The target was the urease accessory protein UreE from Gammaproteobacteria: MIRLVHKHHDGAVQINATAVLDFDARQKSRQRIVLDSGGAAGVVLARGTTLSDGDVLTDADRLFFVRIVAAAESLSYVHCVDRLLLNRICYHLGNRHVPLQVHADAVAYRHDHVLDAMVTGLGGRPQFCQCAFHPEPGAYDQHGHGHGHGHGHEHEHEHEHEHEHEHAAAPLPDGSLTRAHG

The starting design was a 68-residue minibinder: QSEEETQKAIAYLRAKMAEYAKRFFGSPEVLYNYLKHQYKGEAERLGLSEEQVEAILQEQKKKYEAAQ

The two are predicted to dock like this:
């Protein structure tokens, strides 16, 4: 099984395979993935590394290149230019611990009839789509670089990095949006 | 940024959006908004104006409508 251990940044390489990953899979720095060729590969990146659509991963010898493709997921997409209404929609969805993709005039969430009914009742208009899903990161995600008060698991040693101060994915008191893998 | 570099950037972004549209399902309005949000950062890095990006977005929306 090929081990993918680097992100390749130059982009000018021949791609040997693609891997289609949904949002939950793209949050994992270490996992087994299925290639479009039908084979498998192991992703072994530094802890806290996430994957984005279009990322290119490669093996230690830089002989095999895999492109990450964000999977289309069934979403409800709500375009709303009324800022107060959009704020209320985000509030009520967030209160239910729903992963949300957030923009200045829109939100998206995994398609769900109960959530659609709630949003419609608030005055929104959910529209079904199949799109790549990029929800808002939680307040406890690793992107808050620096000395957060992580809960210790990733904090202490190796993923503490040489400085011991950085954190991998933090466990959350509410266990919340990053754990709702949908 | 030369006119040639600008035309290359437009062609690049157009191709990226067109490839995404092939795998998209939903209304033309959702496609338009999604592409706008998805490629905003890349359009800025490419030095494209809002008007240039809007033209590409409308082109993609019309092409998607015609293919429905």
């Amino acid at each position: 099984m090929i081990r993918l251990v680097h992100k390749h940044h130059d982009g000018a390489v021949q791609i040997n395979a693609t891997a289609v990953l949904d949002f939950d899979a793209r949050q994992k720095s270490r996992q087994r993935i299925v290639l479009d060729s039908g084979g498998a590969a192991g992703v072994v990146l530094a802890r806290g590394t996430t994957l984005s659509d279009g990322d290119v991963l490669t093996d230690a010898d830089r002989l095999f290149f895999v492109r990450i493709v964000a999977a289309a997921e069934s979403l409800s997409y709500v375009h709303c230019v009324d800022r107060l209404l959009l704020n209320r929609i985000c509030y009520h969805l967030g209160n239910r611990h729903v992963p949300l993709q957030v923009h200045a005039d829109a939100v998206a969430y995994r398609h769900d009839h109960v959530l659609d009914a709630m949003v419609t009742g608030l005055g929104g208009r959910p529209q079904f789509c199949q799109c790549a899903f990029h929800p808002e990161p939680g307040a406890y995600d690793q992107h808050g670089h620096g000395h957060g008060h992580g809960h210790g698991h990733e904090h202490e040693h190796e993923h503490e990095h040489e400085h011991e101060h950085e954190h991998a994915a933090a466990p959350l008191p509410d266990g919340s949006l990053t754990r709702a893998h949908g | 940024q030369s006119e040639e570099e600008t035309q290359k950037a437009i062609a690049y972004l157009r191709a990226k959006m067109a490839e995404y549209a092939k795998r998209f399902f939903g209304s033309p309005e959702v496609l338009y908004n999604y592409l706008k949000h998805q490629y905003k950062g890349e359009a800025e890095r490419l030095g494209l104006s809002e008007e240039q990006v809007e033209a590409i977005l409308q082109e993609q929306k019309k092409k998607y409508e015609a293919a429905q």

The site lay across several target strands, bearing Tyr77, His79, His103 and Gln127 through Cys131, and loops bearing Asp53, Asp105 and Ala132. The binder met it with Tyr20 in its first helix, Phe24 and Phe25 in the following loop, and Val30, Asn33, Tyr34 and His37 in its second helix. All structures and outcomes here were predicted, not measured. Each variant was built from, and compared with, the best design so far, called the incumbent.

The first variant had isoleucine in place of Gly26 and asparagine in place of Tyr34, and was far inferior by the score. In the incumbent, Gly26 had grazed target Phe128 and Cys129, while Tyr34 had rested against target Cys131 and Ala132 and hydrogen-bonded to the latter's backbone. The variant could not be placed reliably on the target, and neither swap could be blamed alone.

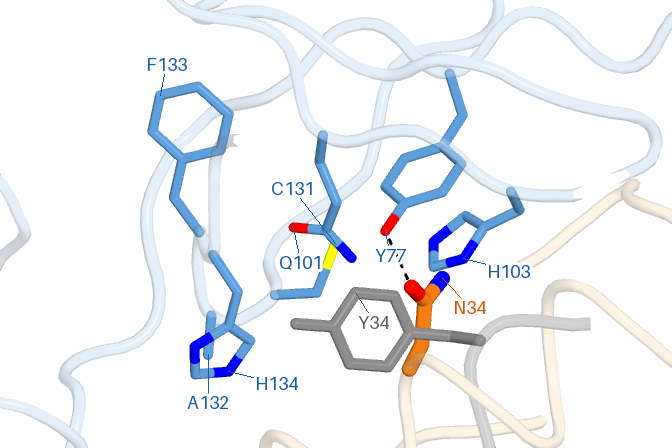
Asparagine in place of Tyr34 near target Tyr77, Cys131 and Ala132, with the old side chain gray, the new one orange and target residues blue. Here and below, any dashes link polar atoms that lie close in one sampled model; only those that persist from model to model count as bonds in the text.

Isoleucine in place of Asn33, again with asparagine in place of Tyr34, left the score about level. Ile33 lay against target Tyr77 and His79, as Asn33 had. Asn34 gave up the tyrosine's contacts and touched target Tyr77 instead. This cast suspicion on Ile26 in the previous variant, although Ile33 might have offset a loss here. The starting design remained the incumbent.

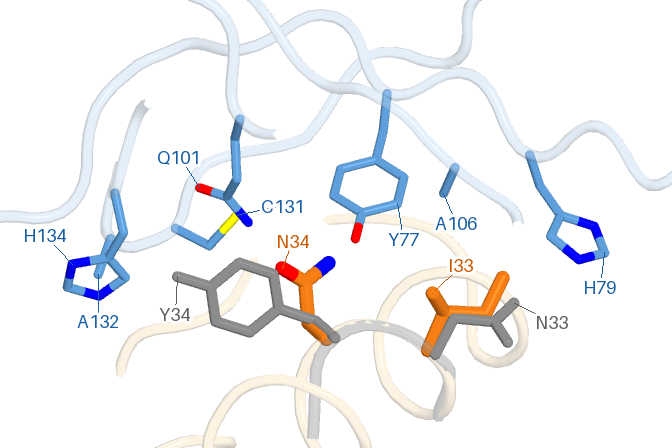
Isoleucine in place of Asn33 and asparagine in place of Tyr34, near target Tyr77, His79 and Cys131.

With phenylalanine in place of Asn33 and asparagine in place of His37, the binder was superior by the score. Phe33 leaned on target His79 and no longer on Tyr77. Asn37 preserved the histidine's contact with target His103 and its hydrogen bond to Asp105, and added a bond to target Tyr77. Either the broad aromatic surface or the new bond could have helped, and both swaps were carried forward.

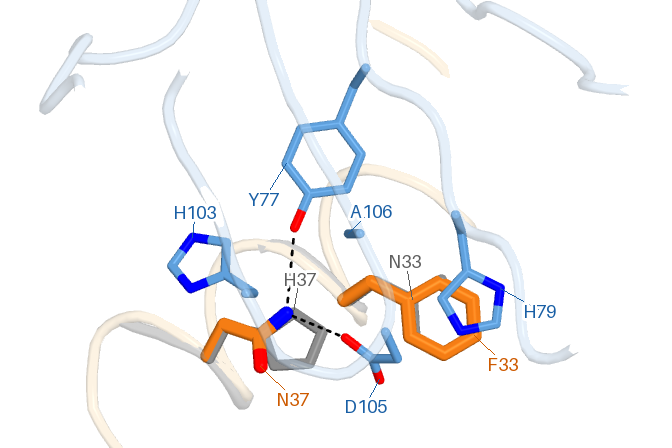
Phenylalanine in place of Asn33 and asparagine in place of His37 near target Tyr77, His79 and Asp105, with the old binder overlaid on the new pose.

Histidine in place of Tyr34, together with tryptophan in place of Asn37, proved inferior by the score. His34 still touched target Tyr77 and Cys131 but, perhaps being too short, lost the bond to the backbone of target Ala132. Trp37 spread over target Tyr77, His103, Asp105 and Ala106 without the asparagine's hydrogen bonds. The binder shifted, and its Tyr20 left target Ala132. Added bulk apparently did not repay the lost bonds.

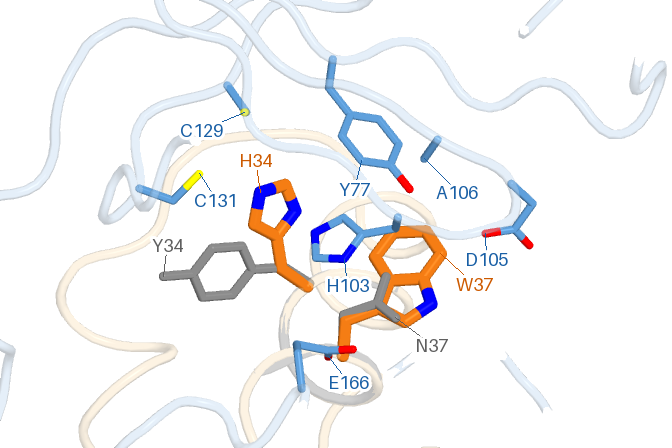
Histidine in place of Tyr34 and tryptophan in place of Asn37 near target Tyr77, Asp105 and Cys131, with the old binder overlaid on the new pose.

A variant carrying histidine in place of Phe25 and glutamine in place of Asn37 was far inferior by the score. His25 retained both the packing and the backbone-to-backbone hydrogen bond with target Gln130. Gln37, one methylene longer than asparagine, touched target His103 but no longer bonded to Tyr77 or Asp105. Those lost bonds or the more polar ring in the loop might have been responsible.

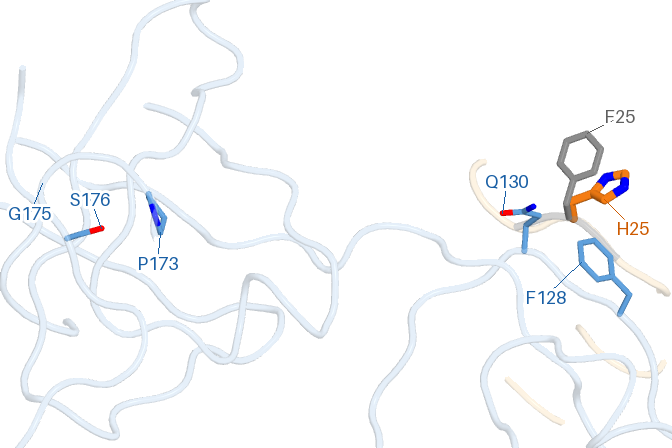
Histidine in place of Phe25, beside target Phe128 and Gln130.

Leucine in place of Gly26, made alone, was inferior by the score. The leucine reached target Cys129 and Cys131, and the surrounding contacts rearranged. Binder Arg23 gained a salt bridge to target Asp53 and a bond to the backbone of target Ala70, while binder Phe24 traded target Cys129 for Gln130. Binder Tyr20 and Phe25 lost their packing against target Ala132 and Gln130, respectively. A side chain here seemed to disturb the fit of the whole loop.

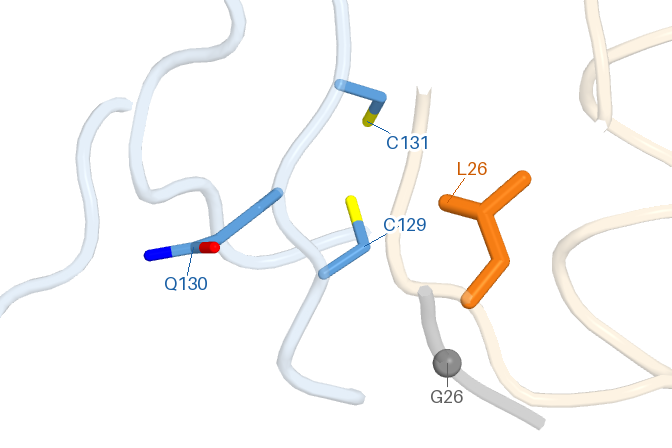
Leucine in place of Gly26 near target Cys129 and Cys131, with the old binder overlaid on the new pose.

Asparagine in place of Gly26 gave a variant far inferior by the score. No dependable binding arrangement emerged to compare with the glycine's light touch on target Phe128 and Cys129. Since polar and nonpolar replacements had both fared poorly, the loop probably relied on glycine's compactness or its unusual backbone freedom.

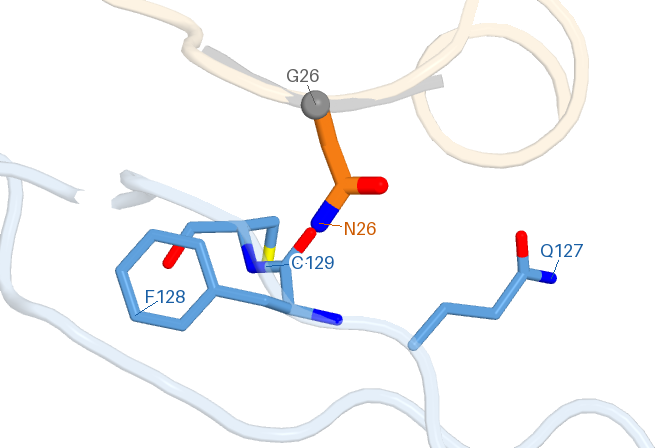
Asparagine in place of Gly26 near target Phe128 and Cys129, with the variant overlaid on the earlier design's pose.

The score scarcely changed with leucine in place of Tyr20 and aspartate in place of Asn37. Leu20 made no lasting contact where the tyrosine had met target Ala132. Asp37 kept the bond to target Tyr77 and the contact with His103, but not the bond to Asp105, a fellow acid. Binder Ser27 also lost its bond to target Gln127. The contacts did not explain why these losses cost so little, and the incumbent stayed.

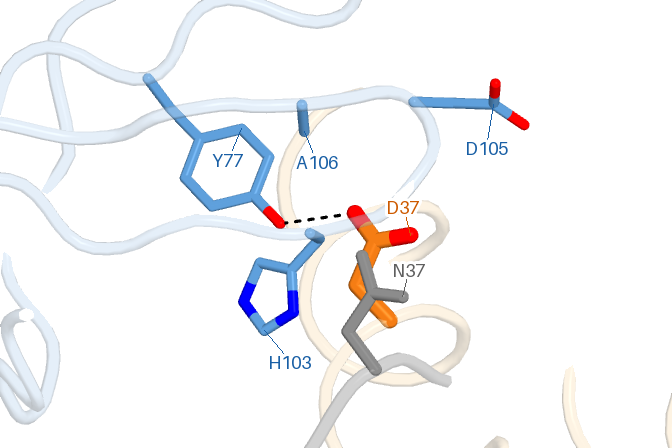
Aspartate in place of Asn37, among target Tyr77, His103 and Asp105.

Arginine in place of Tyr20 was superior by the score and entered the incumbent. Where the tyrosine had rested on target Ala132, the long, positively charged arginine formed a salt bridge with target Asp53. The gain belonged to this single swap, and pairing opposite charges was the likeliest reason.

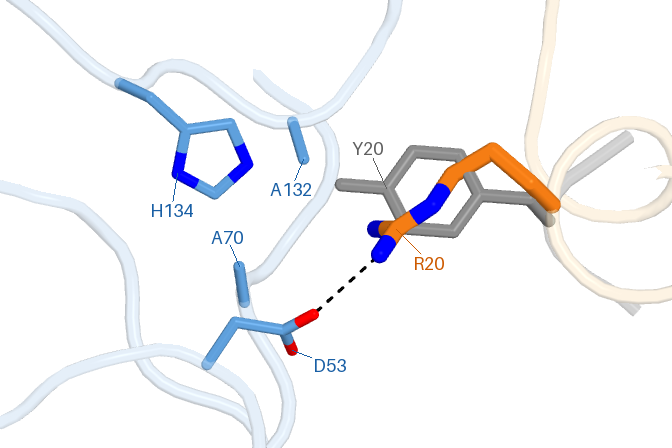
Arginine in place of Tyr20, near target Asp53 and Ala132.

Next came isoleucine in place of Arg23 and glutamine in place of Phe33, a pair inferior by the score. In the first helix, Ile23 touched target Ala72 where the arginine had touched Val69. Gln33 stayed against target His79 and added a backbone hydrogen bond with target Tyr77. Binder Arg20 also gained contacts with target Ala70 and Ala132, and binder Gln38 a bond to target His134. These added contacts left the decline unexplained.

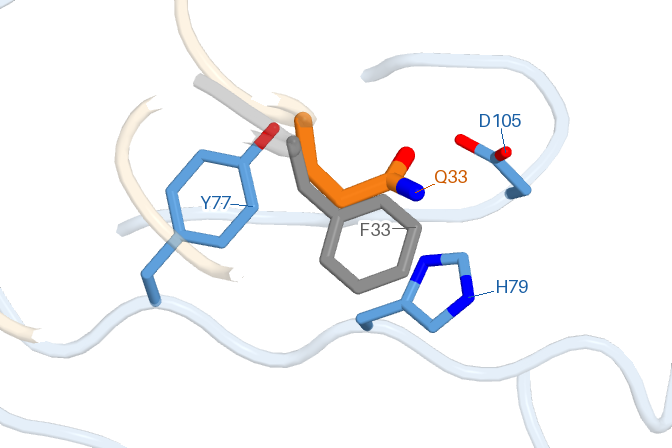
Glutamine in place of Phe33, near target Tyr77 and His79.

Threonine in place of Phe33, combined with asparagine in place of Gln38, was also inferior by the score. Thr33 touched both Tyr77 and His79 of the target, whereas the phenylalanine had engaged only His79. Farther along the second helix, either amide at position 38 merely brushed target His134. Threonine's modest tendency to form helices might have mattered, but the swaps were not separated.

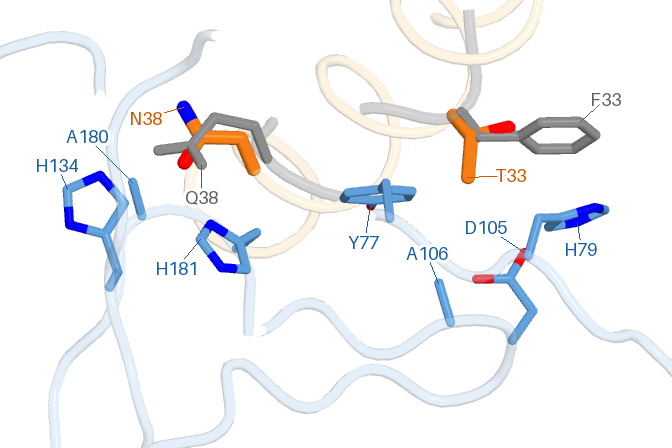
Threonine in place of Phe33 and asparagine in place of Gln38, near target Tyr77, His79 and His134.

Tyrosine in place of Phe25 and arginine in place of Phe33 roughly tied with the incumbent by the score, and were not kept. Tyr25 reproduced the phenylalanine's packing against target Phe128 and Gln130, along with its backbone bond. Arg33 lay along target Tyr77 and His79, and binder Arg20 picked up target Ala132. A long, flat-tipped side chain could apparently stand in for the ring at position 33.

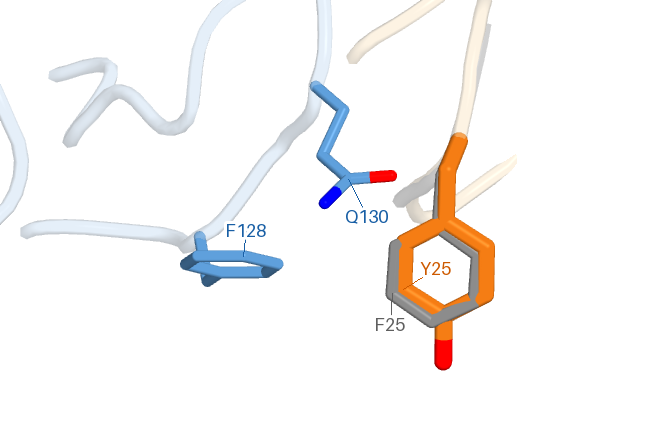
Tyrosine in place of Phe25, beside target Phe128 and Gln130.

With asparagine in place of Val30 and tryptophan in place of Tyr34, the design was far inferior by the score. Val30 had nestled among target Tyr77, Gln127 and Cys129, one helical turn from Tyr34 and its bond to the target backbone. The variant had no convincing position on the target. Burying a polar amide, enlarging the neighbouring ring, or both could have spoiled the fit.

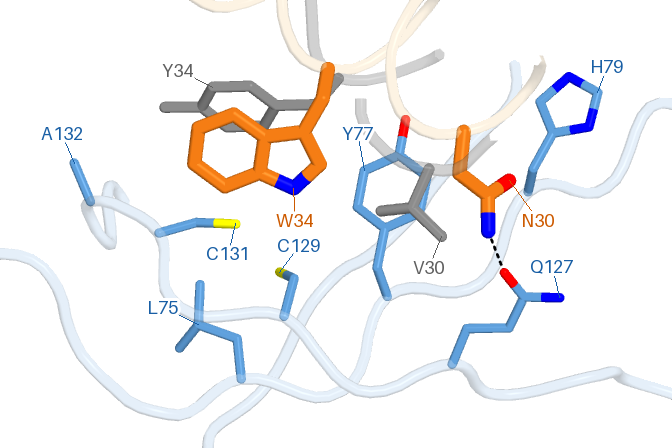
Asparagine in place of Val30 and tryptophan in place of Tyr34, near target Tyr77, Cys129 and Cys131.

Pairing threonine in place of Phe33 with tryptophan in place of Tyr34 likewise produced a variant far inferior by the score. Thr33 again met target Tyr77 and His79. Trp34 covered target Tyr77, Cys131 and Ala132 but lacked the tyrosine's hydrogen bond, and the binder moved on the site. Tryptophan had now featured in two steep declines, though always beside another suspect swap.

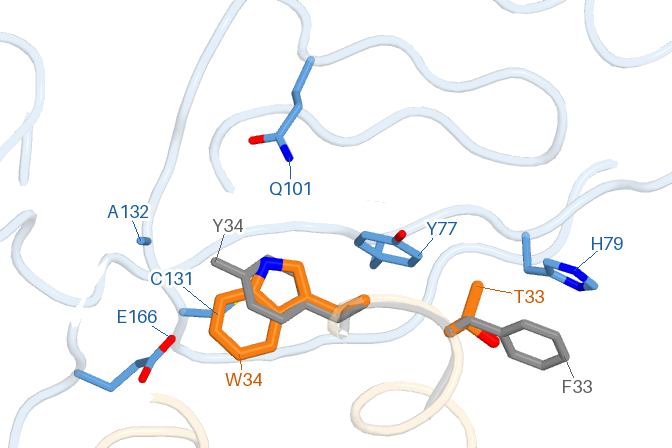
Threonine in place of Phe33 and tryptophan in place of Tyr34 near target Tyr77, His79 and Ala132, with the old binder overlaid on the new pose.

Glycine in place of Arg20 and aspartate in place of Phe33 came out about even by the score, leaving the incumbent unchanged. The salt bridge to target Asp53 vanished. Asp33 touched and hydrogen-bonded to target His79, but sat near the like charge of target Asp105. As the binder shifted, its Phe24 left target Cys129 and Cys131, its Arg23 took over the backbone pairing with target Gln130, and its Phe25 paired with target Phe128. This new alignment may have offset the losses.

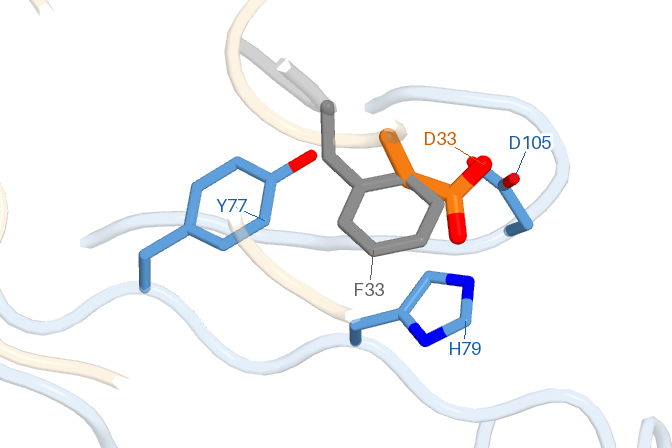
Aspartate in place of Phe33, near target His79 and Asp105.

By the score, alanine in place of Val30 was far inferior. The valine had fitted against target Tyr77, Gln127 and Cys129, and without its two methyl groups the binder could not be positioned with confidence. Because alanine suits helices well, lost packing was a more plausible cause than a weakened helix.

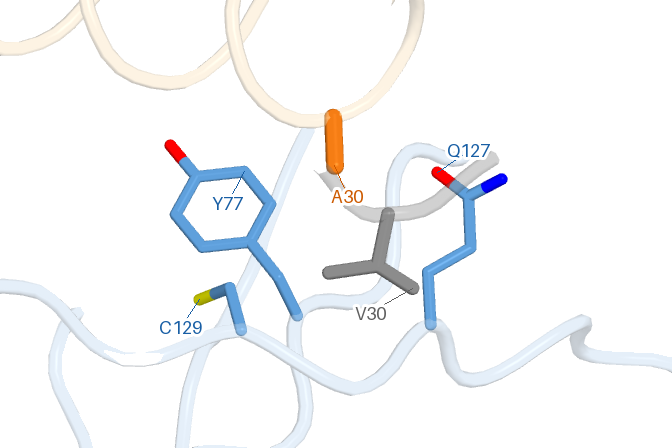
Alanine in place of Val30, among target Tyr77, Gln127 and Cys129.

The variant with isoleucine in place of Val30 and methionine in place of Tyr34 was inferior by the score. Ile30 kept all the valine's partners. Met34 held on to target Cys131 but lost Tyr77 and the bond to the Ala132 backbone. The missing ring and hydroxyl offered the simpler explanation, although crowding by isoleucine could not be excluded.

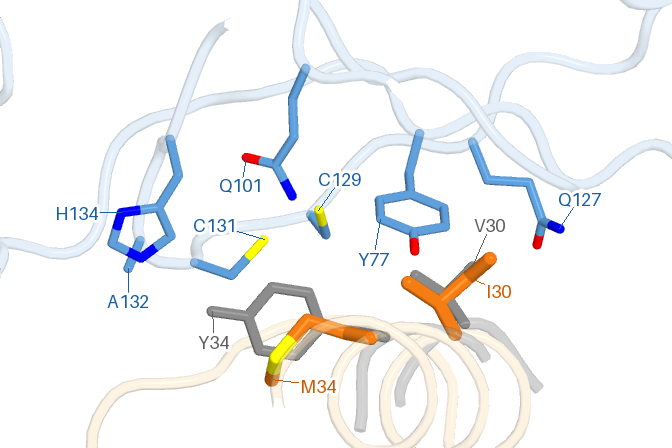
Isoleucine in place of Val30 and methionine in place of Tyr34, near target Tyr77, Cys129 and Cys131.

Glutamine in place of Arg23, with histidine in place of Asn37, was superior by the score, and both swaps were kept. Gln23 gave up target Val69 and only skimmed Ala72 and Gln130. His37 maintained the bonds to target Tyr77 and Asp105 and the contact with His103, and also packed against Tyr77. Binder Tyr34 settled against target Ala132, and binder Gln38 gained bonds to target Asp53 and His134. Histidine's ability both to bond and to pack may have helped, but an earlier superior pair had removed it, so its own contribution remained uncertain.

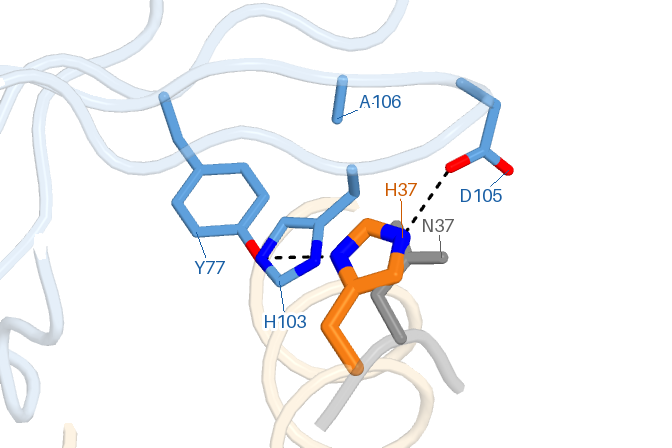
Histidine in place of Asn37, among target Tyr77, His103 and Asp105.

This variant was the best overall, far superior to the start by the score, with a confidently predicted interface. It differed from the start by Arg20, Gln23 and Phe33, and its sequence was: QSEEETQKAIAYLRAKMAERAKQFFGSPEVLYFYLKHQYKGEAERLGLSEEQVEAILQEQKKKYEAAQ

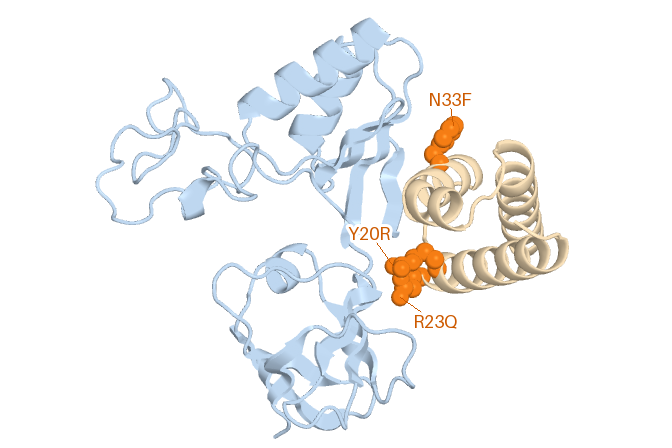
The final complex, with the target pale blue, the binder pale orange and side chains that differ from the start as orange spheres.

Against this target, the predictions favored a closely fitted centre. That meant a branched nonpolar side chain, valine, at binder position 30 against target Tyr77, Gln127 and Cys129, and glycine at 26. Aromatic rings at binder positions 24 and 25 covered the target strand from Phe128 to Cys131, with a backbone bond to Gln130. Tyrosine at binder position 34 supplied both packing and a bond to target Ala132, although asparagine was tolerated in one pairing.

Around this centre, the predictions favored arginine at binder position 20 opposite target Asp53, phenylalanine or possibly arginine at 33 against target His79, and histidine or asparagine at 37 to bond with target Tyr77 and Asp105. Binder Ser27, Glu29 and Gln38 completed the modelled polar contacts, including a salt bridge from Glu29 to target Arg125. The clearest things to avoid were replacing binder Gly26 and shrinking Val30. On the less certain evidence of paired swaps, the predictions also disfavored a polar residue at 30, histidine at 25, threonine at 33, tryptophan at 34, and side chains at 37 that surrendered both hydrogen bonds.